# Mutations in a nanobody against a Paracoccaceae protein

The target was a regulator of ribonuclease activity B domain-containing protein from Paracoccaceae: MAHDFEAQRRETFDSFDEMKKAGATLPQTSVVEFYLLAESEEANWKACEKALHAKGYATERDAEEDTLIVTTKTALRISPEVLWEEERKVSEIGVAYDFLPDGWEFGFD

The starting binder was a nanobody (VHH): EVQLVESGGGVVQPGGSLRLSCAASGFRISKAPMYWYRQAAGIERELIATINRRGGSFYVDSVKGRFTISRDNSENTMYLQMNSLRAEDTGLYYCARKDKGSPPELYWGQGTLVTVSS

In silico complex, binder last:
């Protein structure tokens, strides 16, 4: 089945709306982590990592959680539009190698 | 499977403190964003605090400065330290996580009751 990018976009925008309603103060910029779940044995970790590295992302494997962590090397402006554009790029690569996009986080200290 | 068990609720006077616990099993608490919600009688559950995988947290304005979310990865347990409690903090407190995969959904604990009254 094809991945539903429109539903994913709505989830990202809804998450920002929830944080706004909750009164969260968000950083202007942050490095962002994106999560790609290896849902099955079909996920091609090596090829996905190569494609992501070629696009300028850093990666880290969390084999315990079957998750490929994808990190921006530079801080992004934090907004739903900027985050979604970056999430879409990572997710298109992930889906192509049989990973399931599993959201994002940015750091709070 | 995945299980969340809240505890630490009770009856306290205004100005008092409580520490709630959320014991997790079936996943590593450090590997997912975690949430505290509360529900007063007759209203929807409301988000009050979150902690992300890196330990960053945020709070709704009504609890900011009074509540602190934290976790102990070695005990696989999240906490909510509640200070300067007010009558309006009365309610059923839930911990939650989003399920991995597609479609995502929230997993909830059973809740622990906090009553603030004189």
């Amino acid at each position: 089945m094809a991945h539903d990018f429109e539903a994913q976009r709505r989830e990202t925008f809804d998450s920002f709306d929830e944080m706004k309603k909750a009164g969260a103060t968000l950083p202007q910029t942050s490095v962002v982590e994106f999560y790609l779940l290896a849902e099955s044995e079909e996920a091609n970790w090596k090829a996905c990592e190569k494609a992501l590295h070629a696009k300028g992302y850093a990666t880290e494997r969390d084999a315990e959680e079957d998750t490929l962590i994808v990190t921006t090397k530079t801080a992004l402006r934090i907004s739903p539009e900027v985050l979604w554009e970056e999430e879409r790029k990572v997710s298109e690569i992930g889906v192509a190698y049989d990973f399931l996009p599993d959201g994002w986080e940015f750091g709070f200290d | 499977e995945v299980q969340l068990v809240e505890s630490g609720g009770g009856v306290v006077q205004p100005g008092g403190s409580l520490r709630l616990s959320c014991a997790a099993s079936g996943f590593r608490i450090s590997k997912a964003p975690m949430y505290w919600y509360r529900q007063a009688a007759g209203i929807e559950r409301e988000l009050i605090a979150t902690i992300n995988r890196r330990g960053g947290s945020f709070y709704v304005d009504s609890v900011k400065g009074r509540f602190t979310i934290s976790r102990d990865n070695s005990e696989n347990t999240m906490y909510l330290q509640m200070n300067s409690l007010r009558a309006e903090d009365t309610g059923l407190y839930y911990c939650a996580r989003k399920d991995k995969g597609s479609p995502p959904e929230l997993y909830w604990g059973q809740g622990t009751l906090v009553t603030v009254s004189s």

All structures and binding changes here were computational predictions, not experimental observations. Numbering runs sequentially along each chain, without an antibody scheme.

The site was largely acidic. The target's strands presented E33, E60, D62, D102 and E105 alongside Y35 and L37, its helices supplied E11, S15 and E18, and its loops added A24, T25, E65 and F106 to F108. The nanobody met this surface with its three binding loops, CDR1 to CDR3, and some framework residues. Each mutant was made from the running best, initially the starting binder, and compared with it.

## S57→T and F58→P

In CDR2, S57 grazed target F108, while F58 lay against target M19 and A24. The predicted outcome of these mutations was a large loss of binding. The mutant could not be placed reliably on the target. Proline may have distorted the backbone, but neither mutation was tested alone.

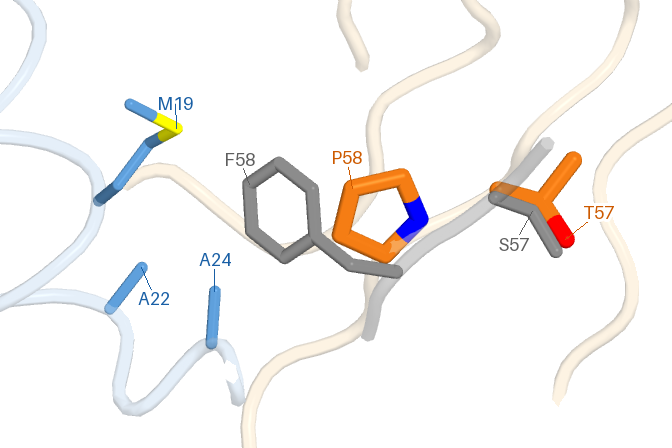
F58→P and S57→T near target M19, A22 and A24, with old side chains gray, new ones orange and target residues blue. Dashes in these pictures mark polar contacts in a single prediction; only those that persist from model to model count as bonds in the text.

## I29→K and F58→V

I29 in CDR1 had no consistent partner, and F58 rested on target M19 and A24. This pair tended to improve predicted binding, and the mutant became the running best. K29 lay against target E65 and formed a salt bridge with D102, while neighboring binder S30 gained hydrogen bonds to E65. V58 only brushed target A24, T25 and L26. The added positive charge plausibly suited this acidic patch.

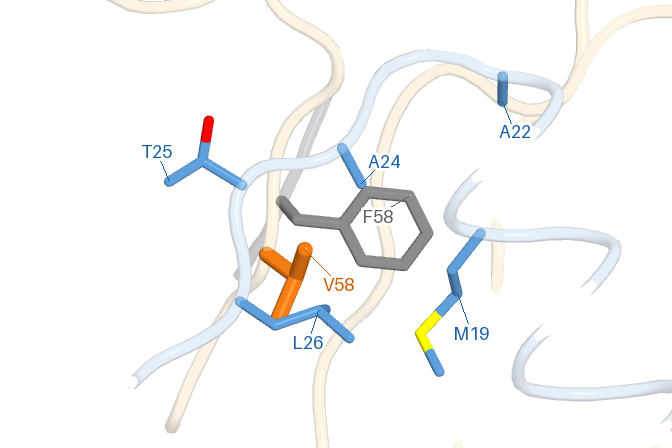
F58→V near target M19, A24 and T25.

## R54→W and K100→V

R54 in CDR2 formed salt bridges with target E33 and E60, and K100 in CDR3 with target E39. With both mutations installed, the nanobody was predicted to be a far inferior binder. No dependable arrangement emerged. Removing two positive charges from an acidic interface was a likely cause.

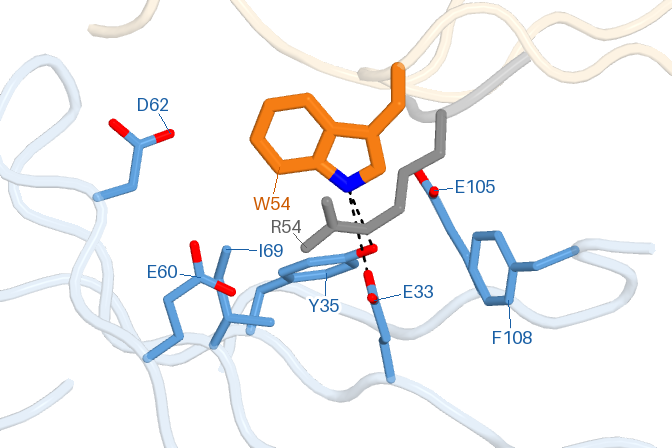
R54→W near target E33, E60 and F108.

## P33→N and Y59→G

P33 in CDR1 rested on target E105, and Y59 in CDR2 skimmed target A24 and T25. After these mutations, the binder was expected to bind more loosely. Both positions kept their contacts, but the binder shifted, and its R28 and K31 lost salt bridges. Removing proline and adding glycine may have made the loops too flexible.

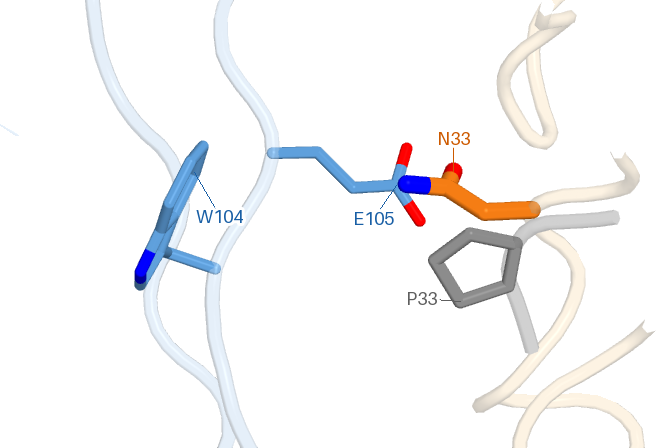
P33→N beside target W104 and E105.

## K29→I

Binder K29 touched target E65 and paired with D102. Relative to the running best, restoring isoleucine was predicted to be highly detrimental. The mutant had no reliable placement. Because V58 remained, this comparison isolated the lysine and suggested that it had driven the earlier gain.

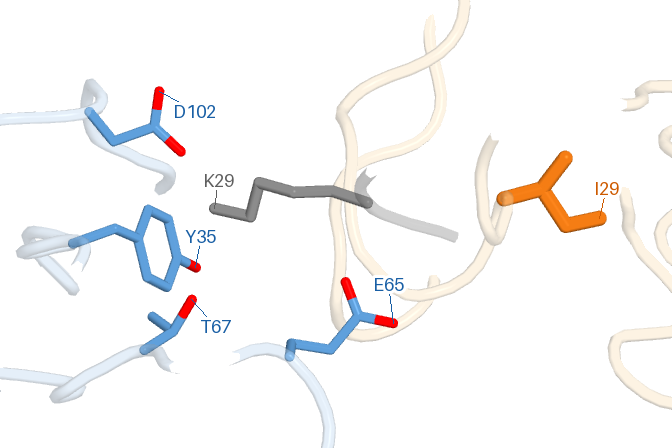
K29→I laid onto the earlier design's pose, near target E65 and D102.

## G56→D

G56 in CDR2 lightly touched target G107. The computed outcome of G56→D was a loss of binding. The binder's position became uncertain, so contacts offered no explanation. Aspartate might have strained the loop or been repelled by the acidic surface.

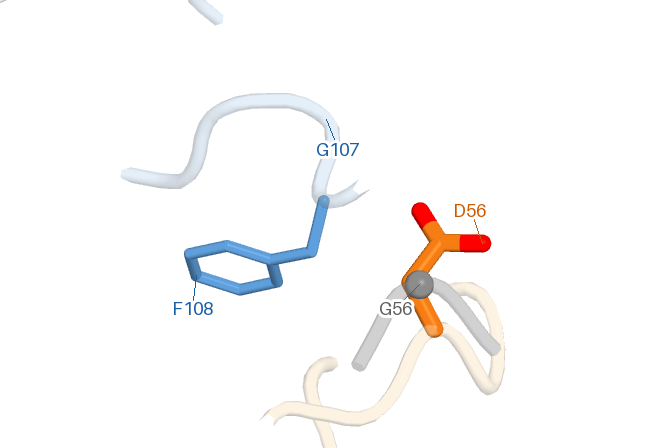
G56→D beside target G107 and F108.

## R53→Y

R53 in CDR2 lay against target Y35 and E105 and formed a salt bridge with D62. Tyrosine here tended to worsen predicted binding. Y53 kept a backbone hydrogen bond to target E105 but offered D62 only a hydrogen bond, probably a poor exchange for arginine's charge and packing.

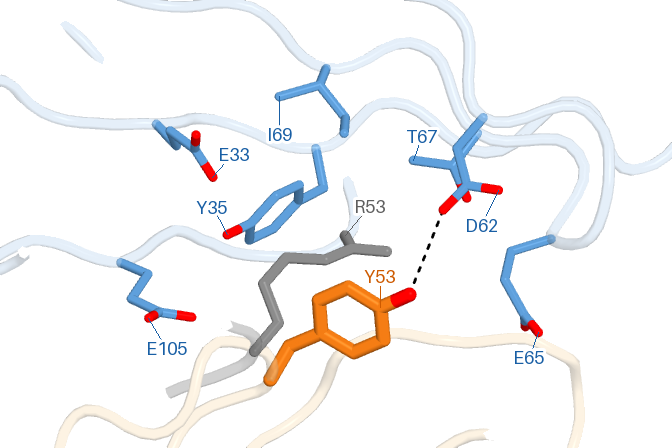
R53→Y among target Y35, D62 and E105.

## R54→N

Binder R54 touched target F108 and paired with E33 and E60. With asparagine installed, the nanobody was modelled as an inferior binder. No trustworthy complex resulted. A short, neutral side chain presumably could not replace arginine between two glutamates.

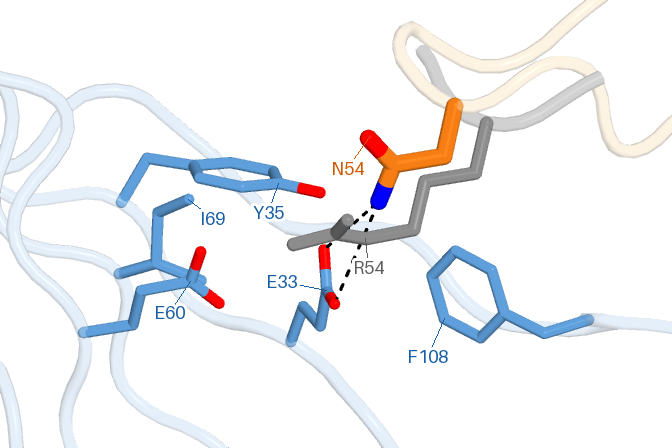
R54→N near target E33, E60 and F108.

## Y59→P

Binder Y59 made only glancing contact with target A24 and T25. After Y59→P, the binder was expected to bind tighter, and this mutant became the running best. P59 formed a backbone-to-backbone hydrogen bond with target T25, and binder D61 settled against target G23. Proline has no backbone NH to donate, so it probably helped by holding its carbonyl in a favorable position.

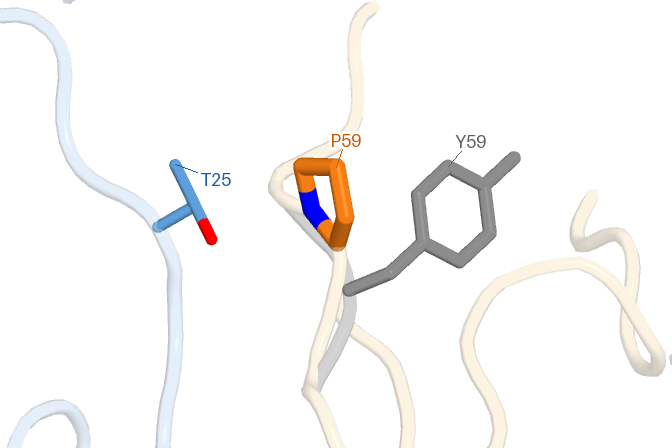
Y59→P beside target T25.

## R54→N and P104→N

Binder R54 bridged target E33 and E60, while P104 in CDR3 rested on target E11. Against the running best, the pair was predicted to be strongly detrimental. N104 still touched target E11, but N54 scarcely reached E33, and binder P59 lost its hydrogen bond. R54→N had already hurt alone, so it likely explained at least part of the loss.

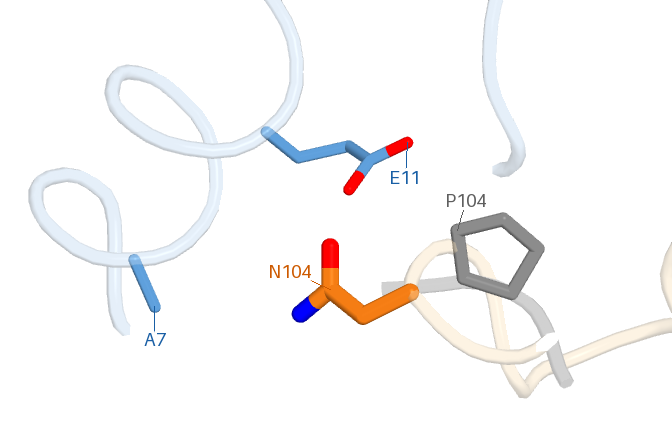
P104→N near target A7 and E11, with the old binder laid onto the new pose.

## V58→Y and P103→S

Binder V58 sat against target A24, and P103 in CDR3 grazed target E11. The predicted outcome was a large gain in binding, and both mutations entered the running best. Y58 lay against target G107 and hydrogen-bonded to its backbone, whereas S103 only skimmed target E11 and S15. The binder shifted, giving its R28 a salt bridge to target D102 and its K29 a hydrogen bond to that residue's backbone. Tyrosine's reach and a freer CDR3 could each have contributed.

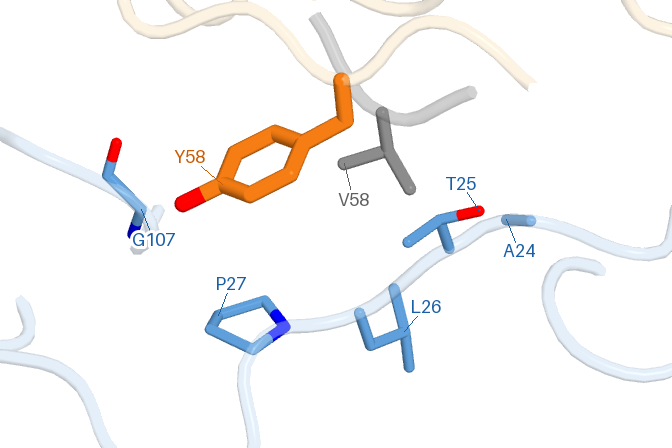
V58→Y near target A24, P27 and G107.

## N52→Y and K100→Y

N52 in CDR2 hydrogen-bonded to the backbone of target F106 and G107, while binder K100 now paired with target E11 and touched D102. The two tyrosines tended to worsen modelled binding greatly. Y52 lay against target M19 and E105, and Y100 against target L100. This packing apparently could not repay the lost hydrogen bonds and salt bridge.

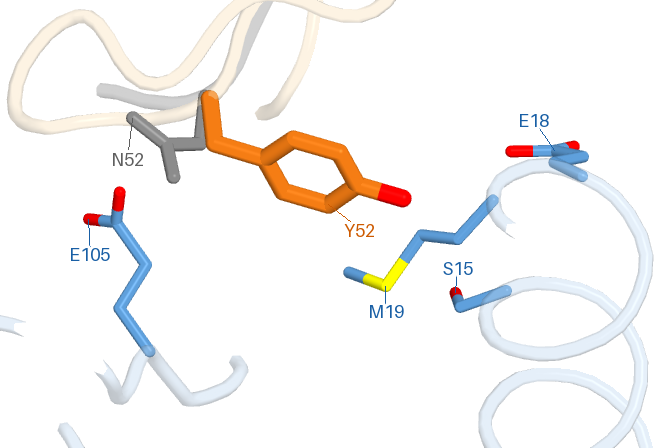
N52→Y near target M19 and E105, with the old binder laid onto the new pose.

## N52→I

Besides its hydrogen bonds to the target backbone, binder N52 touched target F108. With isoleucine installed, the nanobody was predicted to be a much poorer binder. I52 retained the F108 contact but neither hydrogen bond, and binder K29 and S30 also lost bonds. Since the two side chains are similar in size, the amide seemed to be what mattered.

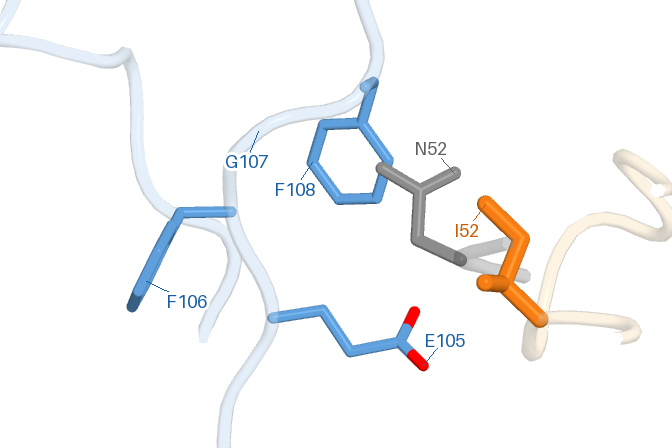
N52→I beside target F106, G107 and F108.

## R54→P

Binder R54 still engaged target E33, E60 and F108. After R54→P, the binder was expected to bind far more loosely. P54 had no lasting contact, and CDR1 lost hydrogen bonds, although CDR3 gained some. As with the other replacements here, the missing charge was a likely cause, perhaps compounded by backbone strain.

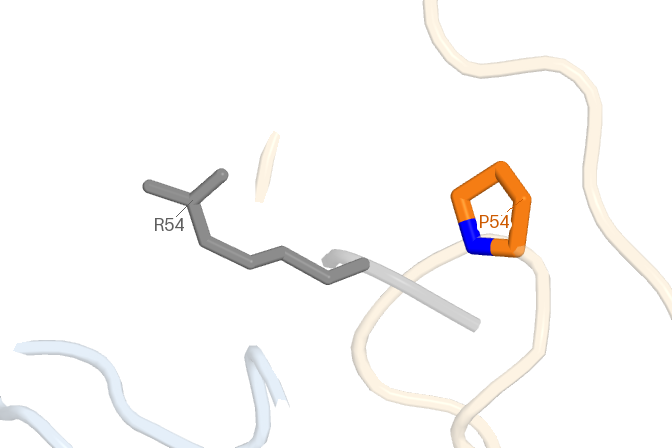
R54→P with the old binder laid onto the new pose and no target residue close enough to draw.

## K100→R and S102→Y

In CDR3, K100 paired with target E11, while S102 hydrogen-bonded to target E11 and S15 and nestled against G103 and W104. Relative to the running best, the pair was computed to be very detrimental. The binder shifted, with R100 touching target L100 and Y102 touching target H3, Q8, E11 and P101. Charge was conserved, so added bulk at either position may have displaced the loop.

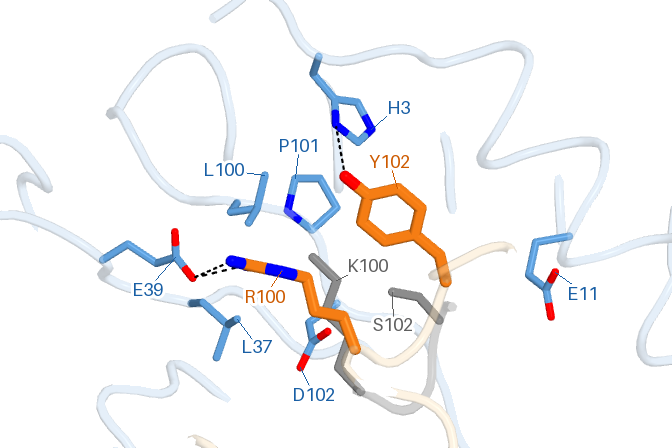
S102→Y and K100→R near target E11, L100 and P101, with the old binder laid onto the new pose.

## K31→D

K31 in CDR1 formed a salt bridge with target D62. The predicted outcome of reversing its charge was a large loss of binding. D31 sat close to that same aspartate, and binder K29 and S30 lost hydrogen bonds. Repulsion probably replaced attraction and unsettled the loop.

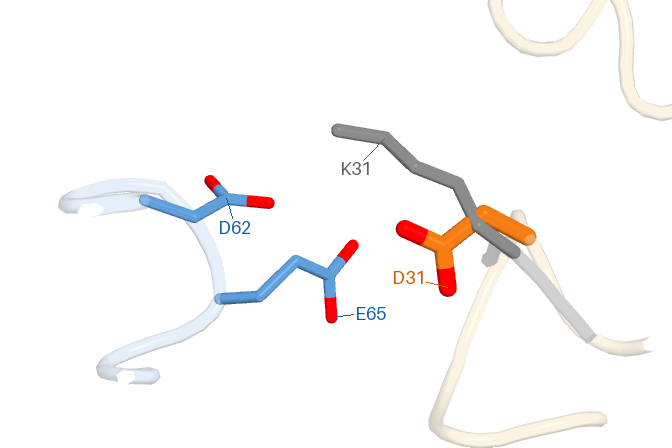
K31→D beside target D62 and E65.

## R28→Y and R53→W

R28 in CDR1 paired with target D102, while binder R53 paired with target D62 and lay against Y35, E105 and F108. These aromatic replacements tended to worsen predicted binding sharply. The binder moved, Y28 met target L37 and E39, and W53 only brushed target Y35 and E105. Neutral rings seemed unable to stand in for the salt bridges.

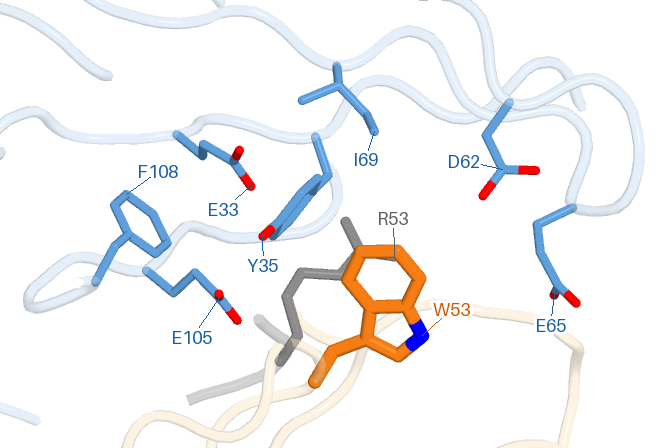
R53→W among target Y35, D62, E105 and F108.

## R28→Y and K29→H

Binder R28 and K29 both formed salt bridges with target D102. With these mutations installed, the nanobody was modelled as a far inferior binder. In the shifted complex, Y28 grazed target E39, while H29 touched target L37 and hydrogen-bonded to E65. Histidine is mostly uncharged at neutral pH, so the loss probably reflected D102 losing both positive partners.

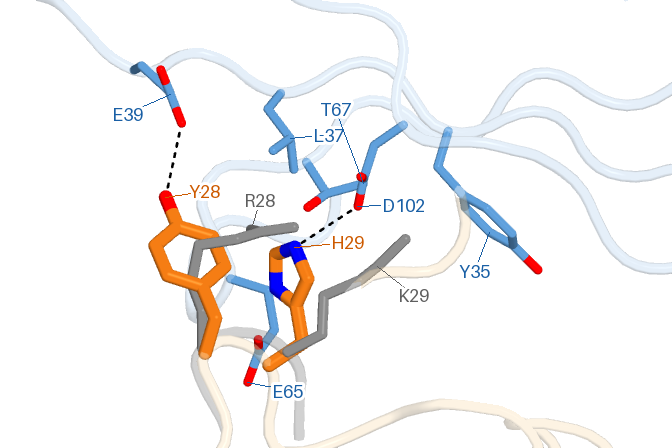
K29→H and R28→Y near target L37, E39, E65 and D102.

## What the target wanted from a binder

The best design overall carried I29→K, F58→Y (by way of valine), Y59→P and P103→S: EVQLVESGGGVVQPGGSLRLSCAASGFRKSKAPMYWYRQAAGIERELIATINRRGGSYPVDSVKGRFTISRDNSENTMYLQMNSLRAEDTGLYYCARKDKGSSPELYWGQGTLVTVSS

It was predicted to bind far better than the starting binder, and its interface was modelled with confidence.

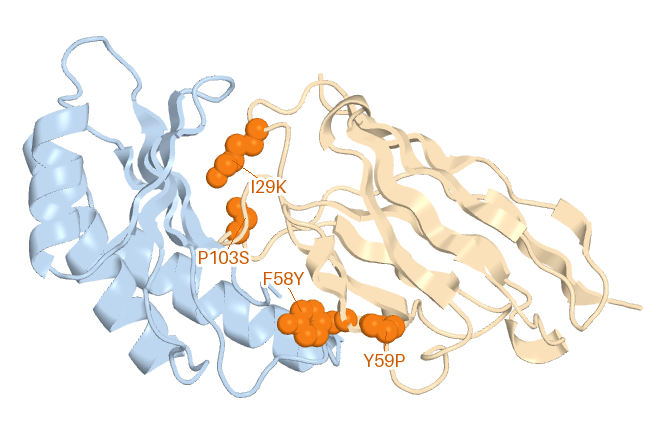
The whole final complex, with the target pale blue, the binder pale orange and side chains that differ from the start as orange spheres.

The predictions favored long, positive side chains facing the target's acids. Binder R28 and K29 met target D102, binder K31 and R53 met target D62, binder R54 met target E33 and E60, and binder K100 met target E11. Single mutations supported this preference at positions 29, 31, 53 and 54, whereas 28 and 100 changed only in pairs.

They also favored hydrogen bonds to the backbone of the target's loops, made by the binder's amide at 52, tyrosine at 58 and proline backbone at 59. Y58 arrived with S103, so their contributions remained unresolved. A small polar residue appeared to suit binder position 102, though it too was never changed alone.

The predictions disfavored aspartate at binder positions 31 and 56, neutral replacements for the salt-bridging residues, and isoleucine at 52. Paired mutations also cast doubt on extra bulk at 52, 100 and 102, on proline at 58, and on combining asparagine at 33 with glycine at 59.